Q: Which surface of the target does this binder cover?

A: The target is an AsnC/Lrp ligand binding domain-containing transcription regulator. The 94-residue minibinder pairs its fourth strand with a target strand and lays a helix and a loop against the neighbouring helical surface. All structures and outcomes here are model predictions, untested by experiment.

Q: The target sequence is: MGVVAFVSISLENHTEKLCHAFEAAVAAMPEVLACHNTTGQHDYLLHIVARDFDAYSEFVRNRLRTLPGVKELLSTLSMHEVKSSTKLHL

The starting binder is: DIEVRLLEKREIAPDVYQFRFEARTPDGRTVYENYRVRRIRRGGRDFYQLRIRLSPEERRRDSLFDAPLLAAFAAIRLLNGDEDPRVFRFRRRN

Each step mutates the parent, the best binder so far. Does R51Y+R93S improve affinity?

A: No, predicted affinity drops. Binder R51 lies against target L74 and forms a salt bridge with target E72, while binder R93 touches target N62. The variant has no reliable pose, so losing the bridge is only a possible cause, and neither mutation can be singled out.

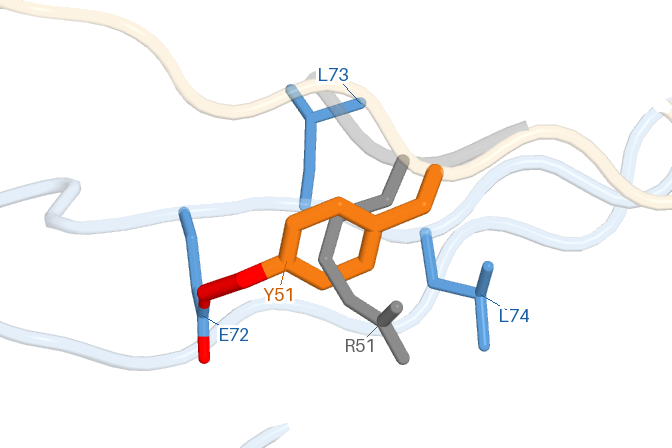
R51Y beside target E72, L73 and L74, with the old side chain gray, the new one orange and target residues blue. These views use one predicted model apiece and draw its polar contacts as dashes; only those that persist from model to model count as bonds in the text.

Q: What is the impact of R61W on binding strength?

A: Predicted strength decreases. The binder's loop residue R61 only grazes target R65. The tryptophan variant cannot be placed with confidence, so contacts leave the loss unexplained.

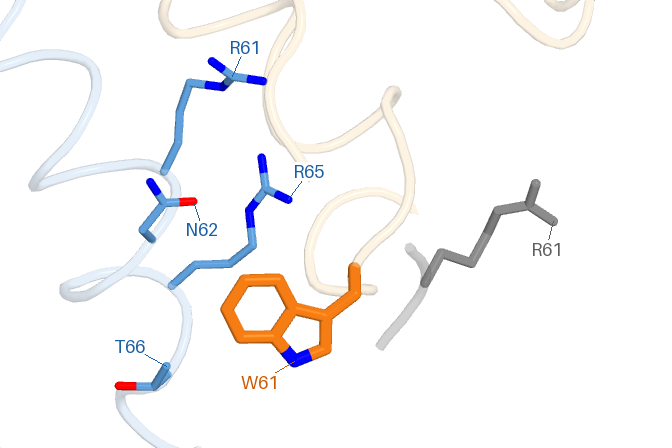
Binder R61W with target R61, N62, R65 and T66.

Q: In what direction, if any, does F47W+L54I move binding?

A: Upward, in the prediction, and this becomes the parent. On the pairing strand, W47 keeps the phenylalanine's contacts with target T76, L77 and S78 and also reaches target F6. In the loop, I54 makes the same contacts as leucine. The larger ring plausibly helps by covering more of the sheet, though the two mutations are not separated.

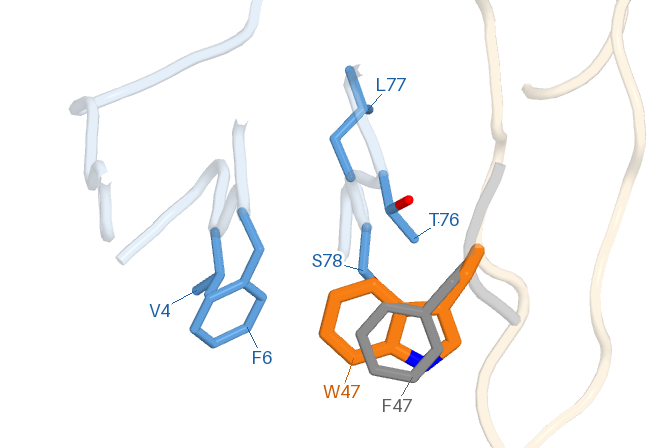
F47W with target V4, F6, T76, L77 and S78.

Q: Is the binder improved by R53M?

A: It appears not; predicted binding hardly changes. Methionine still rests against target E72 but gives up the salt bridge, suggesting that this charge pair on the strand is dispensable. The parent stays.

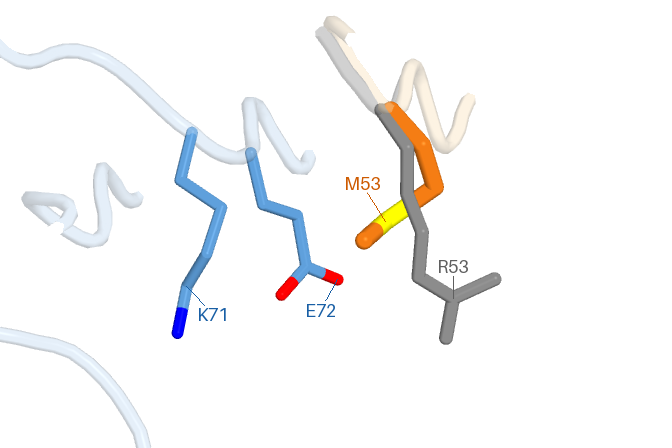
R53M beside target K71 and E72.

Q: Would I52M make a stronger or a weaker candidate?

A: Neither; it is modelled as about equivalent and is not kept. Both residues pair with target L73 through backbone hydrogen bonding, which need not depend on the side chain.

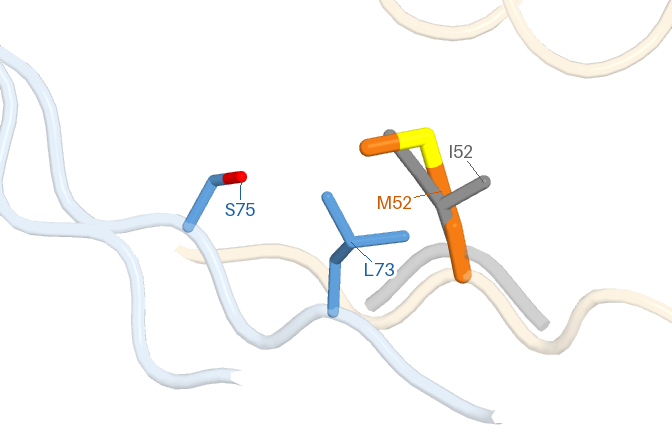
I52M with target L73 and S75.

Q: Does E58L improve affinity?

A: Yes, predicted affinity improves greatly, and the mutation is carried forward. In the parent, this loop glutamate has no stable contact. Leucine packs against target R65 and hydrogen-bonds to it through the backbone. Nearby, binder R60 gains a backbone hydrogen bond to the same arginine, and binder R59 bonds to the backbone of target V70. A nonpolar side chain may suit the arginine's aliphatic stem and help settle the loop around it.

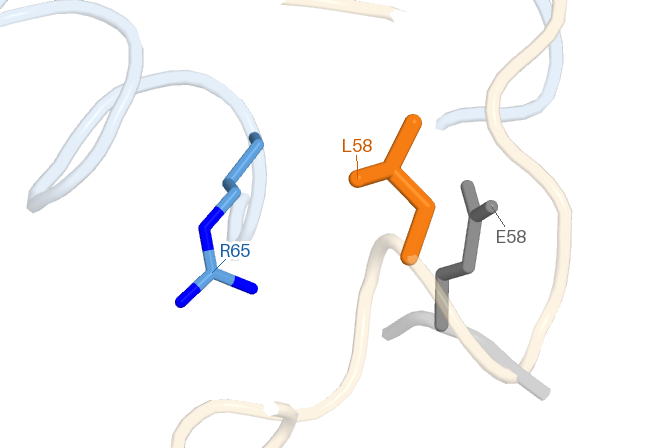
E58L beside target R65, with the old binder laid onto the new pose.

Q: How does R45Q affect binding strength?

A: Computed strength is essentially unaffected, so the parent stands. At this end of the pairing strand, glutamine keeps the hydrogen bond to target S78 and adds one to target H80, without evident benefit.

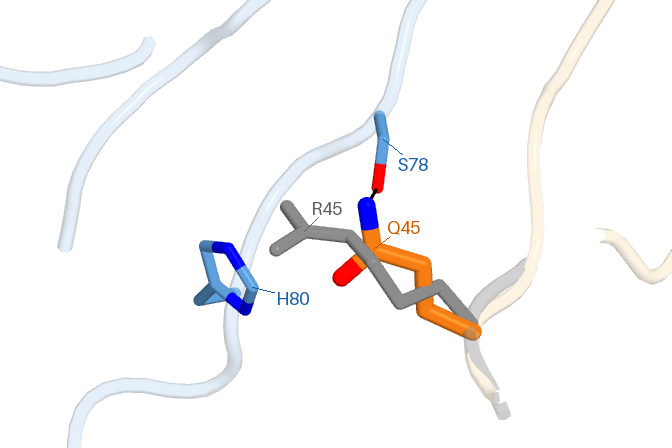
R45Q with target S78 and H80.

Q: Which way does D66V move binding?

A: Sharply downward, the model predicts. The binder's loop aspartate forms a salt bridge with target R61, whereas valine can only lean against it. Binder L58 also loses its hydrogen bond to target R65. The charge pair probably helps anchor the loop.

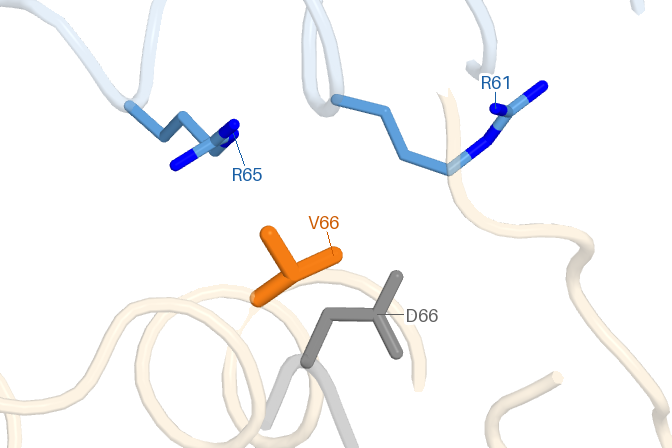
D66V with target R61 and R65.

Q: Is the binder improved by R45Q+F73L?

A: It appears not; predicted binding worsens greatly. Binder Q45 touches target H80 instead of bonding to target S78. On the binder's helix, F73 spans target F53, S57, V60 and R61; leucine picks up target Y56 but lets go of that arginine. Since R45Q alone is about neutral, suspicion falls on F73L or the combination.

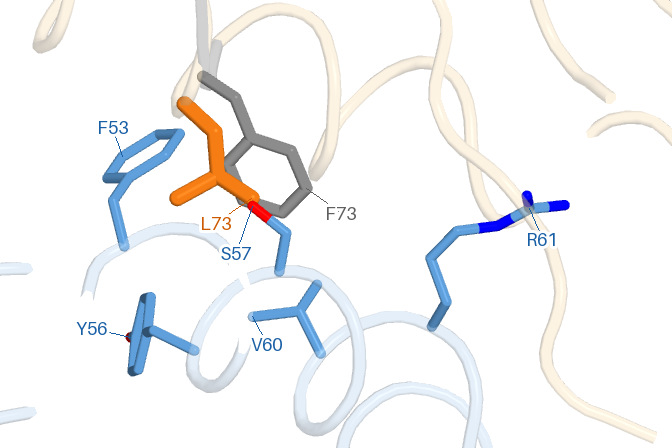
F73L with target F53, Y56, S57, V60 and R61.

Q: Is F73L alone a stronger or a weaker candidate?

A: Weaker, by prediction, though the drop is smaller than with the pair. Contact with target R61 again disappears, as does the hydrogen bond from binder L58 to target R65. The aromatic ring seems to fill this helical surface better than leucine.

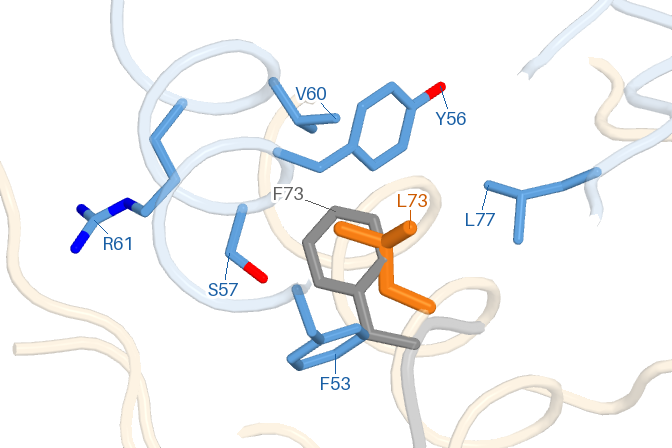
F73L with target F53, Y56, S57, V60, R61 and L77.

Q: Does T25S improve affinity?

A: No, predicted affinity drops steeply. Neither residue, on the binder's second strand, makes lasting contact with the target. Elsewhere, binder Q49 and R59 lose contacts. Threonine's branching may support the binder's sheet, but the interface offers no direct explanation.

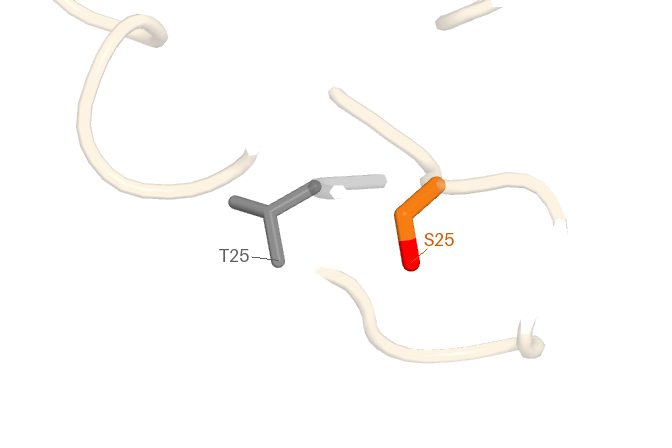
T25S, with the old binder laid onto the new pose and no target residue near enough to draw.

Q: What does K9R+R45Q do to binding strength?

A: Expected strength is about the same, and neither mutation is kept. Binder position 9, on the first strand, engages the target with neither side chain, and Q45 preserves the hydrogen bond to target S78.

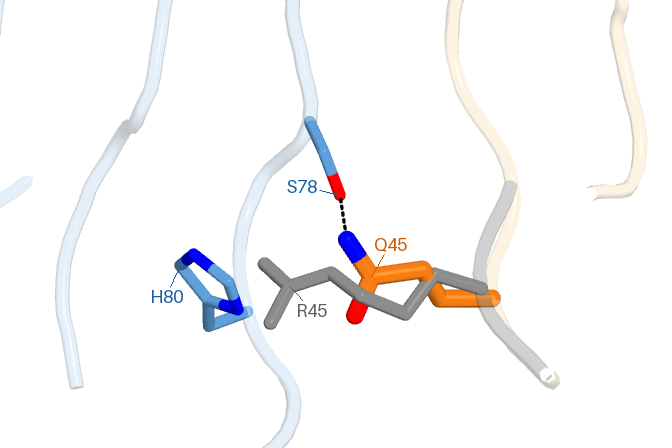
R45Q beside target S78 and H80.

Q: In what direction does W47G+I76V move binding?

A: Far downward, as modelled. Glycine loses all the tryptophan's packing against target V4, F6, T76, L77 and S78, and its binder neighbours R45 and D46 lose their hydrogen bonds to that serine. On the helix, the shorter V76 retains target F53 but no longer reaches target L77. Both mutations remove hydrophobic coverage, and either could contribute.

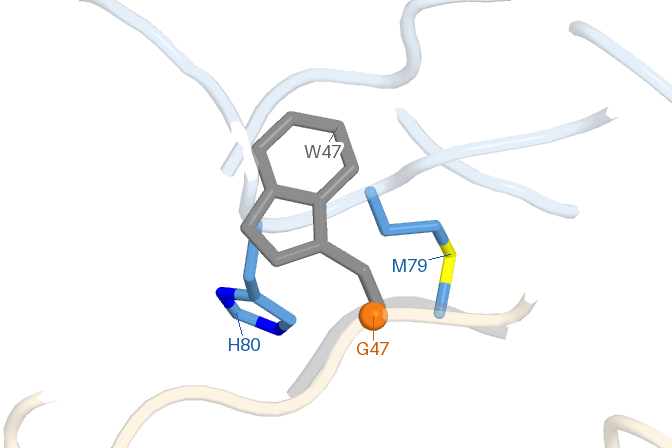
W47G with target M79 and H80, the old binder laid onto the new pose.

Q: Is the binder improved by R53P+A72G?

A: It appears not; computed binding worsens. Binder position 53 only brushes the target before and after, and position 72 has no stable contact. However, binder Q49 loses its hydrogen bond to target T76, and binder R51 its packing against target E72 and L74. Proline may distort the strand, or glycine may loosen the helix.

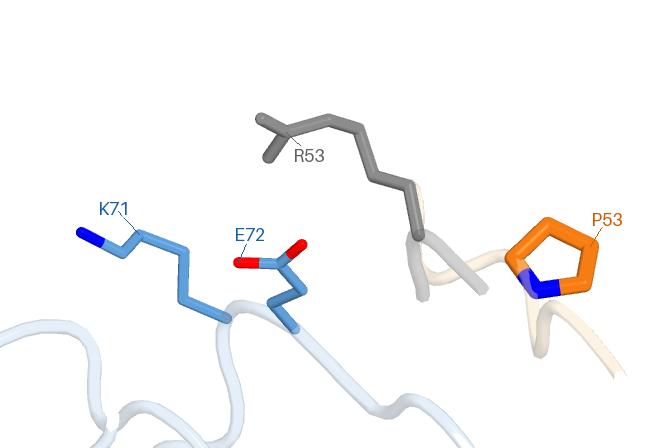
R53P beside target K71 and E72.

Q: Would D46N+F73L be stronger or weaker?

A: Much weaker, the prediction suggests. N46 keeps the strand's backbone hydrogen bond to target S78, but of the phenylalanine's partners L73 retains only target F53. This fits the earlier leucine variants, though D46N may add to the loss.

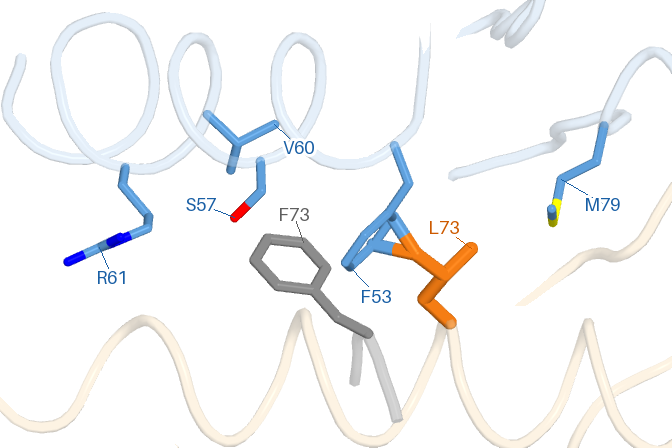
F73L with target F53, S57, V60, R61 and M79.

Q: Does L50S+D66Q improve affinity?

A: No, predicted affinity falls a long way. S50 maintains backbone pairing with target S75, while Q66 touches target R61 without the salt bridge. That echoes D66V, although replacing a strand leucine with a small polar residue may carry its own cost.

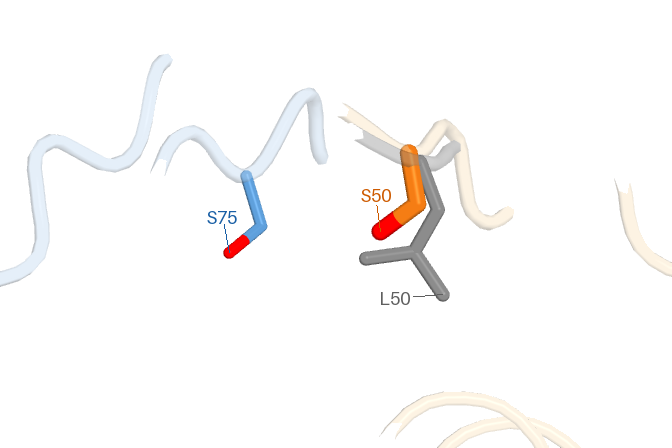
L50S beside target S75.

Q: Which design is best overall?

A: The one carrying F47W+L54I+E58L, predicted to bind far better than the start. Its sequence is: DIEVRLLEKREIAPDVYQFRFEARTPDGRTVYENYRVRRIRRGGRDWYQLRIRISPELRRRDSLFDAPLLAAFAAIRLLNGDEDPRVFRFRRRN

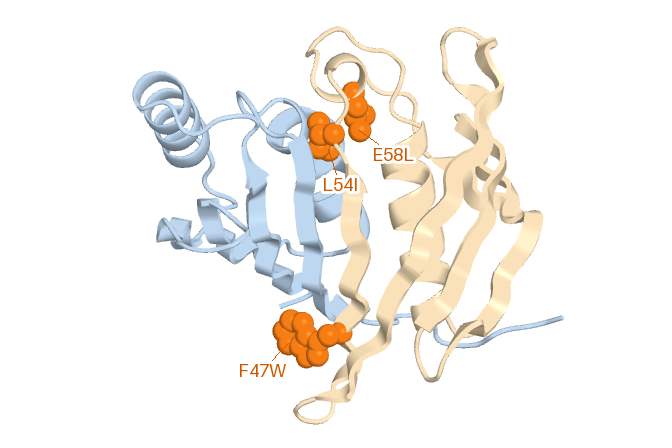
The final complex, target pale blue and binder pale orange, with the side chains changed by F47W+L54I+E58L as orange spheres.

Q: What does this target want from a binder?

A: The predictions favor a strand whose backbone pairs with target L73, S75 and L77, with a large aromatic at binder position 47 covering the sheet. Tryptophan there gains in company with isoleucine at 54. Against the target's helical surface, they favor leucine at binder position 58 beside target R65, aspartate at 66 opposite target R61, and phenylalanine at 73, with binder I76 covering target F53 and L77.

Glutamine at binder position 45 and methionine at 52 or 53 are individually tolerated but bring no predicted gain. The predictions argue against neutralizing binder D66, shrinking F73, or making the R61W and T25S mutations. On the less certain evidence of paired mutations, they also disfavor stripping hydrophobic bulk from the pairing strand and helix, or putting glycine or proline into them.